A nanobody against the GFA family protein from Rhodoblastus faces a chemically mixed site, where aliphatic side chains on β-strands lie beside loops bearing cysteines, charged groups and exposed backbone. The problem is to bury the nonpolar surface while compensating the polar groups for the water they lose.

Target sequence: MTTTGGCLCGNIRYTLKAEPALTVVCHCTHCQKTSGSAFSTNLVIQRADIEFTGGEMAAYDDKADSGNTLKRSFCPKCGSSIMSESSGRPGAAVLKAGSLDDPSTVKPTMQIWTRSAQPWAKFAAEMVSMEKGR

Starting nanobody sequence: EVQLVESGGGLVQPGGSLTLSCAASGSEDNIVFMAWYRQAPGKKRELVAGIFFNGTTKYMDSVKGRFTISRDNAKNSVYLQMNSLRAEDTAVYYCAAFFLDSSPFPRFTNYWGQGTLVTVSS

Computed backbone of the complex, before any changes:
């Protein structure tokens, strides 16, 4: 496996031990704010399949009414968004596709929260769509 | 909690066929994608085929035209029909189910079966 990535400044680096099977565009407003974009592009993967090197990531605990949190990890030096982990889903991770060294091979196949999608954000690729996360 | 049970593995000659089955039990709400992965000795686990809740499928290039994934909605089961098997298809095959529970933000998770061995003798 030669898939690698990291933050803009090089402080955070990683290597993937497995190919992510599912790439999802999320249009929810939390993803819009944390990405500074119309959406986030997410690689669904197991945390154990990501090997980090370099410095430590900072995190923001995004809390839900249920008491669950989504831990959104980023580089504290340059701000690059790297991954998310849910307290209610141990072992799962969502890696931000923009942090890959070569994101050009990413093929999103699913999009969620399209009810919040910006009207100017259109994709060439055909995707399975969900108005909400279901 | 979801439990995945695979079956259908075995020994087969090159050019032969097998059908793998995977049954999901437990809470089945919010399964968005079910897939088969495989891992050969000394190699990394790789996606073989997957099927989304709406029936859309995806396949790795080396199995296109030989393998077919399908789903039985009534039984919440997925099947992998493997035809024209080759020695390179020898691996432990794992079923995986991917869940999304996303209010107010997306939370993905996945579950894995225990694996079923497919051996293609050459």

All structures and effects described here are computed rather than measured, and come from comparing how favorably modelled interfaces are rated. Each step mutates the best design so far, called the incumbent. Residues are numbered sequentially along each chain, not by an antibody scheme.

## Step 1: Position 105

Mutating Phe105 to His in CDR3 is predicted to leave binding about the same, so the starting design remains the incumbent. The phenyl ring lies against the target's Asp62, Lys63, Ala64, Thr69 and Leu70. Histidine covers less of this patch but hydrogen bonds to the Asp62 backbone, plausibly an even trade. Elsewhere, binder Arg45 loses its salt bridge to target Asp49.

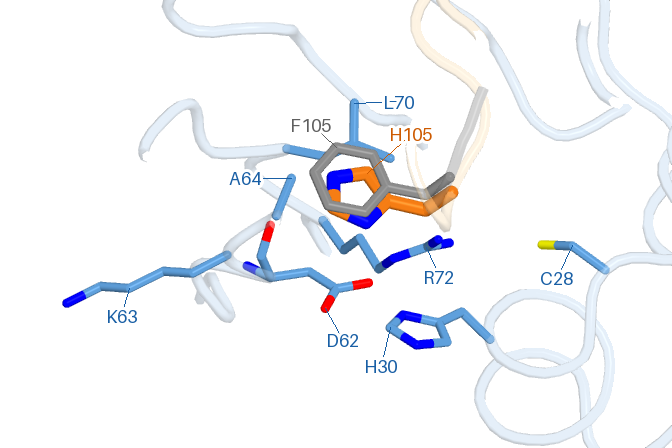
Phe105 to His near target Asp62, Ala64 and Leu70, with the old side chain gray, the new one orange and target residues blue. Dashes in these pictures mark polar contacts in a single prediction; some don't hold up in repeat predictions, and the text doesn't count them.

## Step 2: Positions 102 and 105

Combining Ser102 to Tyr with Phe105 to His also makes little predicted difference, and neither is kept. Serine hydrogen bonds to the target's Trp113 and Gly133, whereas the bulkier tyrosine only grazes Ser66 and Asn68. His105 now reaches target His30. The contacts do not explain why losing the hydrogen bonds costs so little.

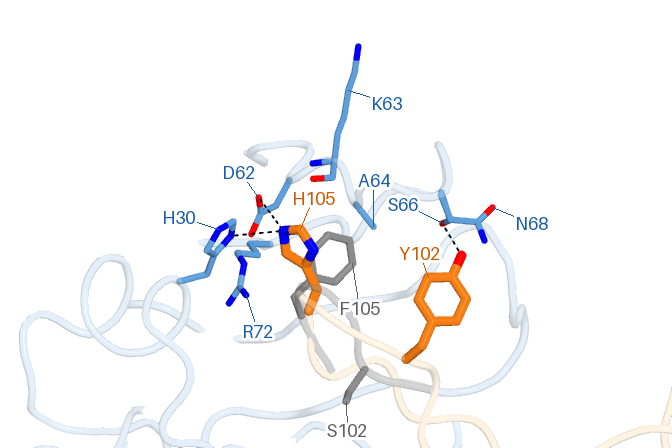
Ser102 to Tyr and Phe105 to His, with target His30, Asp62, Ser66 and Asn68.

## Step 3: Position 100

With Leu100 to Phe, the predicted stability of the complex is essentially unchanged, and leucine stays. Both side chains at this CDR3 position meet the target's Ile112 and Gly133, but the ring gives up Met130. Extra hydrophobic bulk apparently brings no advantage here.

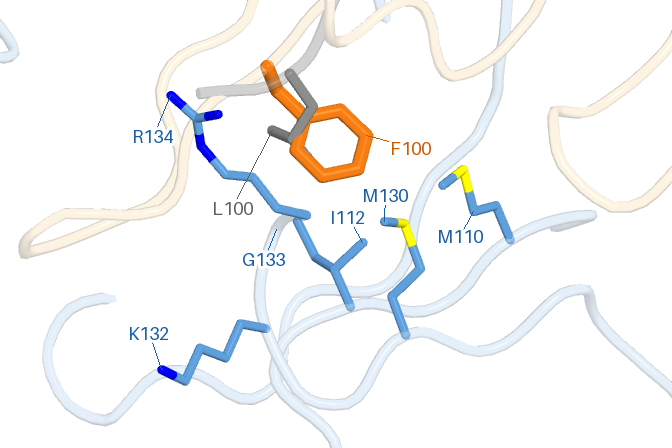
Leu100 to Phe beside target Ile112, Met130 and Gly133.

## Step 4: Position 108

The Phe108 to Met variant is predicted to bind about as tightly as the incumbent, which stands. In CDR3, Phe108 covers the target's Val24, Val44, Val94 and Ile112. Methionine keeps the valines and exchanges Ile112 for Asn42, suggesting that a flexible nonpolar chain can substitute for the ring. A salt bridge also forms between binder Asp101 and target Arg134, while that of binder Arg45 disappears.

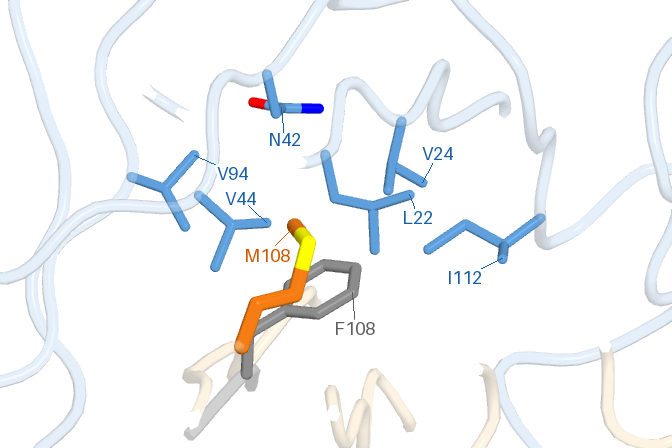
Phe108 to Met among target Val24, Asn42, Val44 and Val94.

## Step 5: Positions 33 and 108

Together, Phe33 to Tyr and Phe108 to Asn are predicted to destabilize the complex severely, and both are discarded. In the incumbent, Phe33 of CDR1 rests on target Leu22, and Phe108 on the valine cluster. The variant cannot be placed reliably, so its contacts are unknown. Burying an amide among valines should be costly, but the added hydroxyl at position 33 may also contribute.

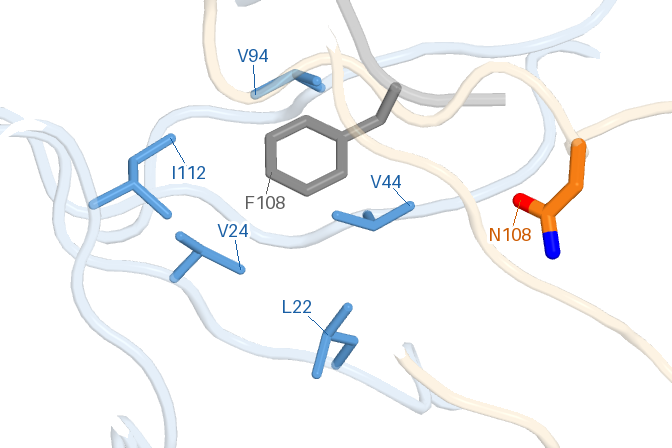
Phe108 to Asn, with the variant superimposed on the earlier design's pose, near target Val24, Val44 and Val94.

## Step 6: Position 31

Ile31 to Leu is predicted to strengthen binding, and the variant becomes the incumbent. Neither isomer makes a persistent contact with the target, and binder Phe108 loses touch with target Val94, so the contacts do not explain the gain. Moving the side-chain branch away from the backbone may let CDR1 settle differently.

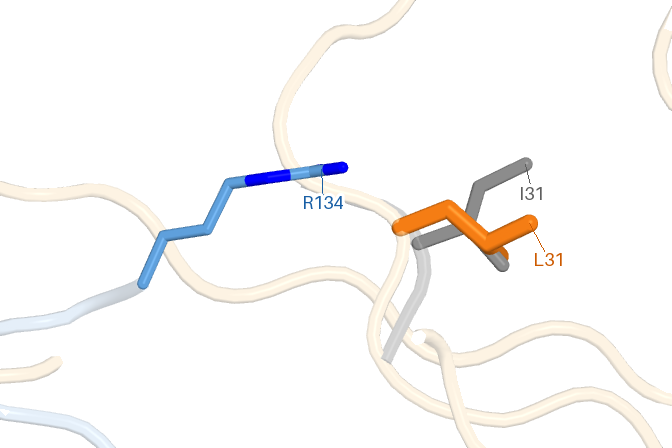
Ile31 to Leu, shown with target Arg134.

## Step 7: Positions 52 and 108

A variant carrying Phe52 to Lys and Phe108 to Leu is predicted to bind far more weakly and is set aside. Phe52 in CDR2 ordinarily covers the target's Leu22, Met110 and Val128, while Phe108 meets Val24 and Val44. No dependable binding geometry emerges for the variant. A charge on the hydrophobic patch beneath position 52 is a likely liability, although neither mutation is tested alone.

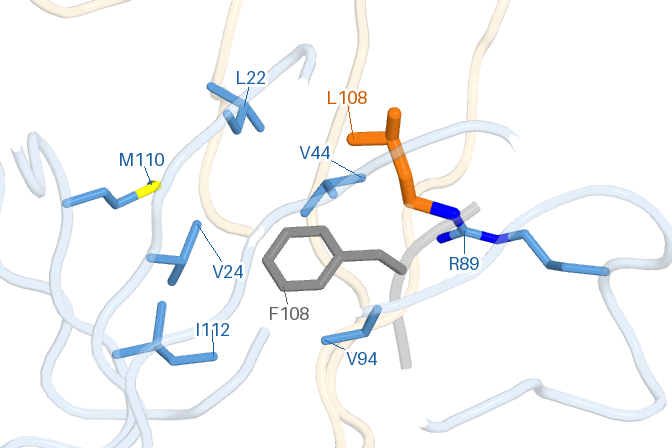
Phe108 to Leu, with target Leu22, Val24, Val44 and Met110.

## Step 8: Position 33

Changing Phe33 to Arg is predicted to weaken binding, so phenylalanine is retained. Arginine still touches target Leu22 and adds a hydrogen bond to the Ala21 backbone. However, binder Phe98 loses target Val44, and binder Pro106 loses target Ile112. New polar contacts, including some from CDR3 to target Asn68, seem not to repay the disturbed nonpolar packing.

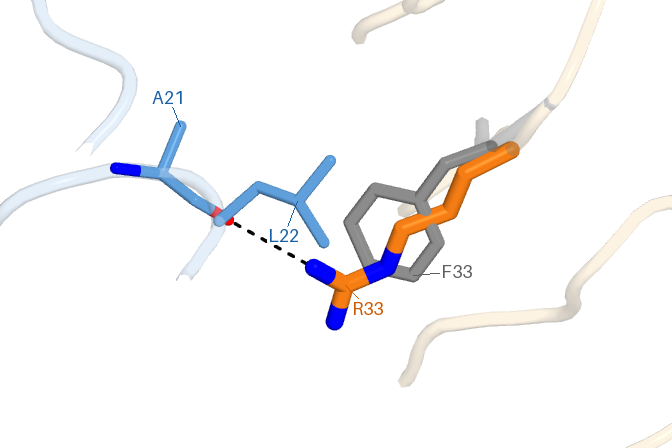
Phe33 to Arg beside target Ala21 and Leu22.

## Step 9: Position 107

Arg107 to His has no clear effect on predicted binding and is not adopted. This CDR3 arginine lies against the target's Asn68 and Ser86, close to the like charge of Arg89. Histidine avoids that pairing, hydrogen bonds to Ser86 and reaches Leu70. Why these apparent gains yield no benefit is not evident from the contacts.

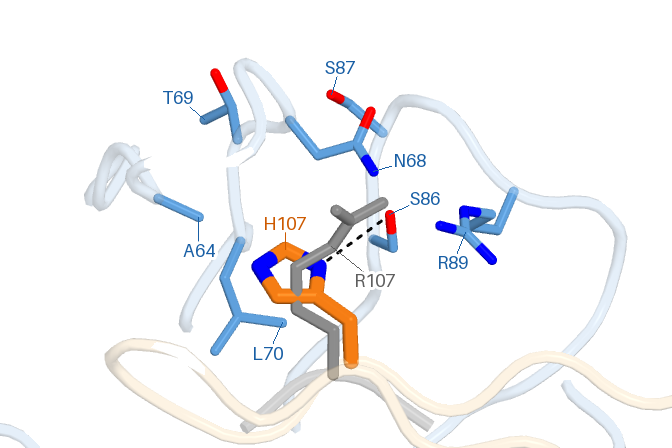
Arg107 to His among target Asn68, Leu70, Ser86 and Arg89.

## Step 10: Position 105

Mutating Phe105 to Gly is predicted to stabilize the complex, and Gly105 joins Leu31 in the incumbent. The ring's contacts with the target patch around Asp62 and Ala64 vanish, and glycine merely brushes residues such as Cys26, Cys28 and Leu70.

Its neighbors find new partners, however. Binder Pro104 moves from target Ala64 to Cys28 and His30, and the backbone of binder Ser103 hydrogen bonds to target Trp113. Glycine's small size and conformational freedom probably allow CDR3 a fit that neither phenylalanine nor histidine permits.

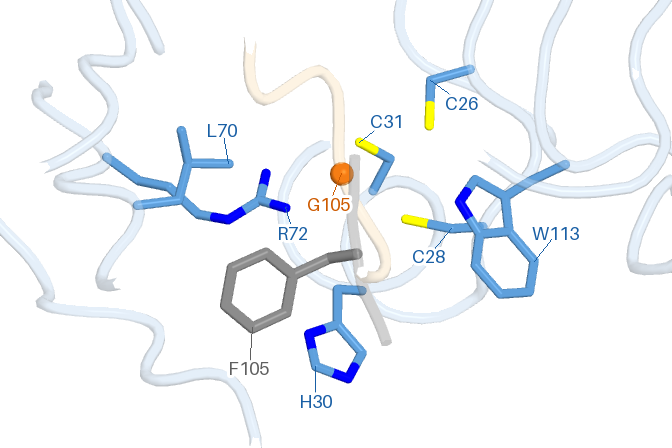
Phe105 to Gly, with target Cys26, Cys28, His30, Leu70 and Trp113.

## Step 11: Positions 33 and 104

Weaker binding is predicted when Phe33 to Asn accompanies Pro104 to Ile, and the incumbent holds. Asn33 keeps target Leu22 but loses Ala21. Ile104 leaves proline's place against the target's Cys28, His30 and Trp113 for Lys63, Ala64, Thr69 and Leu70, and binder Ser103 loses its bond to Trp113. Reduced nonpolar cover at position 33, loss of proline's backbone constraint, or both could be responsible.

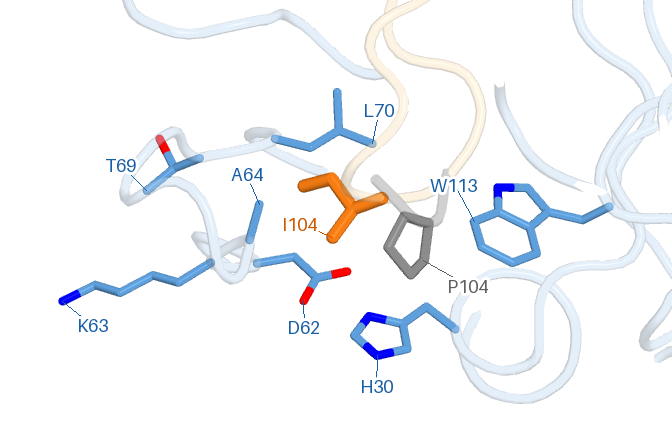
Pro104 to Ile, with target His30, Lys63, Ala64, Leu70 and Trp113.

## Step 12: Positions 28 and 98

With Glu28 to Leu and Phe98 to Tyr, the nanobody is predicted to bind more tightly, and both mutations are carried forward. Position 28 in CDR1 has no lasting target contact in either form, and Tyr98 in CDR3 meets the target's Ala21 and Val44 as phenylalanine does.

The differences lie elsewhere. The backbones of binder Leu31 and Ser102 gain hydrogen bonds to target Arg134 and Trp113 respectively, and binder Lys58 bonds to the target's Ala21 backbone, while binder Leu100 loses target Met130. This suggests a subtle reseating of the loops that cannot be assigned to either mutation alone.

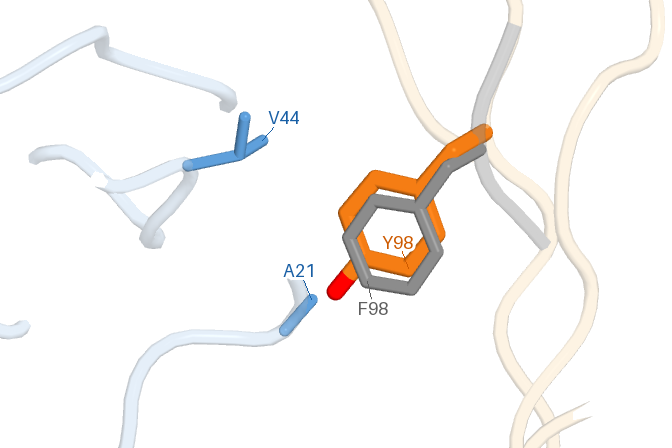
Phe98 to Tyr beside target Ala21 and Val44.

## Step 13: Position 30

Asn30 to Gly is predicted neither to stabilize nor to destabilize the complex appreciably, so asparagine stays. Either residue at this CDR1 position only skims target Arg134. Binder Asp29 gains a salt bridge to that arginine, but the backbone hydrogen bonds of Leu31 and Ser102 are lost, and these changes may cancel.

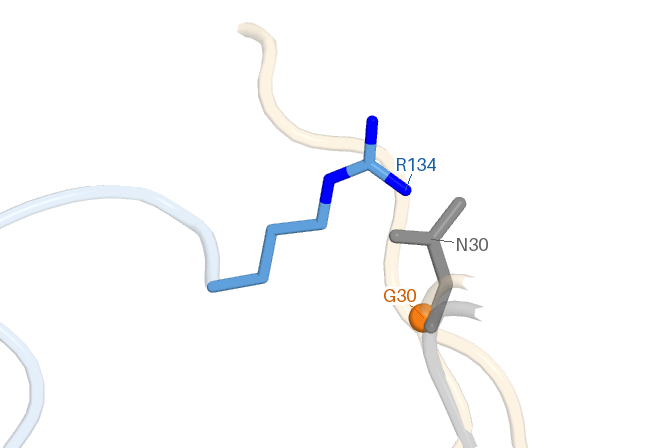
Asn30 to Gly near target Arg134.

## Step 14: Positions 56 and 105

Pairing Thr56 to Trp with Gly105 to Tyr is predicted to destabilize the complex, and the pair is dropped. In CDR2, tryptophan extends threonine's contact with target Val128 to Glu126 and Met127. Tyr105 occupies much of the patch once covered by phenylalanine and hydrogen bonds to the backbones of target Asp62 and Asn68.

Meanwhile, binder Pro104 slips from target Cys28 back to Ala64, and the Leu31 and Ser102 backbone bonds disappear. This partial reversal of step 10 fits the idea that a ring at position 105 displaces the loop, though Trp56 may share the cost.

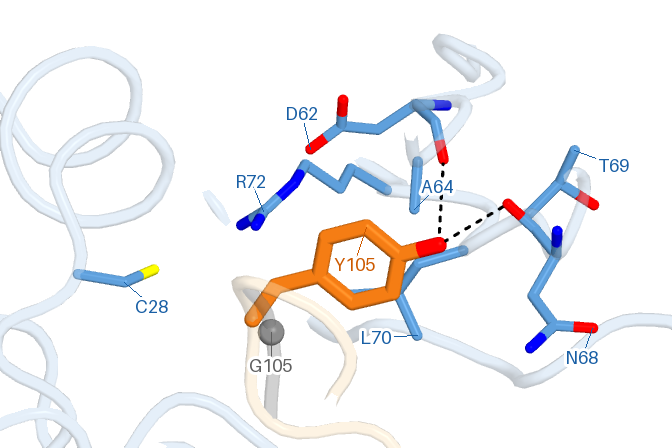
Gly105 to Tyr, with target Cys28, Asp62, Ala64, Asn68 and Leu70.

## Step 15: Position 30

Predicted binding holds level after Asn30 to Asp, and the incumbent is unchanged. Aspartate turns a glancing contact with target Arg134 into a salt bridge, while hydrogen bonds from binder Ser102 to target Trp113 and from binder Arg107 to target Asn68 are lost. Taken with the glycine variant, this suggests that position 30 contributes little.

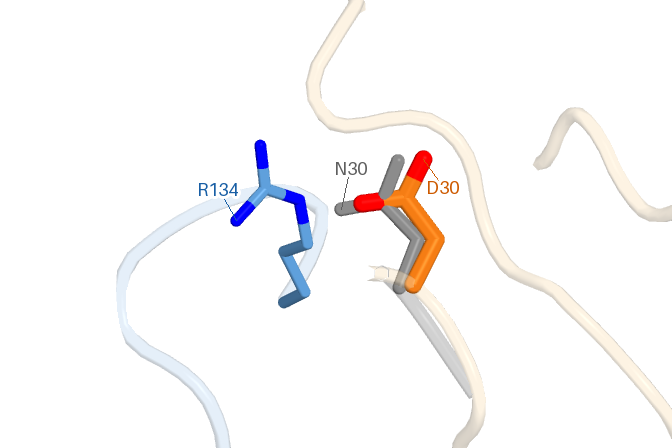
Asn30 to Asp near target Arg134.

## Step 16: Position 111

The Tyr111 to Asp variant is predicted to bind much like the incumbent and does not replace it. At the end of CDR3, tyrosine lies against target Arg89, whereas aspartate forms a salt bridge with it. The ion pair must pay for desolvation, which may leave it worth no more than the aromatic contact.

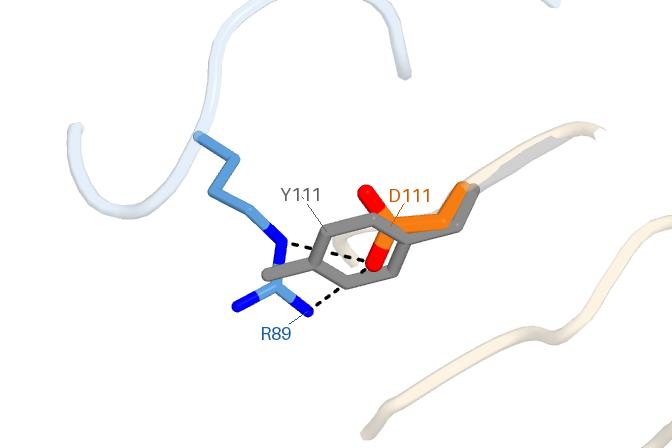
Tyr111 to Asp beside target Arg89.

## The resulting design and the target's preferences

The best design overall is the incumbent from step 12, which carries Glu28 to Leu, Ile31 to Leu, Phe98 to Tyr and Phe105 to Gly. It is predicted to bind far more tightly than the starting nanobody, and its interface is modelled with confidence.

Its sequence is: EVQLVESGGGLVQPGGSLTLSCAASGSLDNLVFMAWYRQAPGKKRELVAGIFFNGTTKYMDSVKGRFTISRDNAKNSVYLQMNSLRAEDTAVYYCAAYFLDSSPGPRFTNYWGQGTLVTVSS

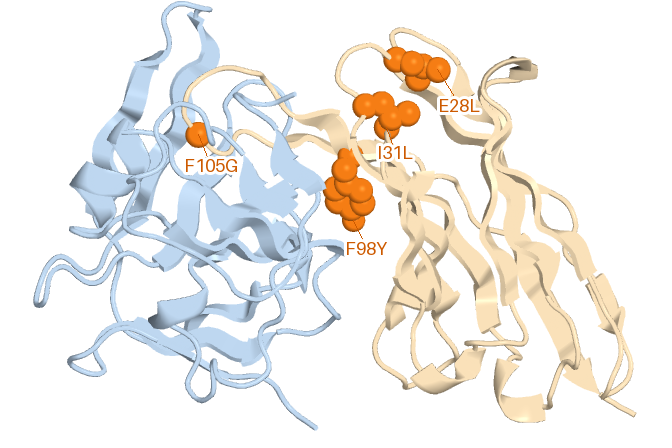
The whole final complex, with the target pale blue, the binder pale orange and the side chains that differ from the start as orange spheres.

The predictions favor a hydrophobic center, with binder Phe33 and Tyr98 over the target's Ala21, Leu22 and Val44, binder Phe52 on target Leu22, Met110 and Val128, and binder Phe108 against target Val24 and Val44. Aromatic side chains suit these positions, and methionine is tolerated at 108. Arginine at 33 is disfavored. Asparagine at 33 or 108, lysine at 52, tyrosine at 33 and leucine at 108 warrant caution, although each appears only in a double mutant.

In CDR1, the predictions prefer leucine to isoleucine at 31, and favor Leu28 as tested, together with Tyr98. New salt bridges from positions 30 and 111 bring no expected gain. In CDR3, they favor proline at 104 followed by glycine at 105, an arrangement that sets the proline against target Cys28 and His30 and lets the neighboring serine backbones bond to target Trp113. A ring at 105 is best avoided, since its own contacts appear to be worth less than the fit of the loop around it.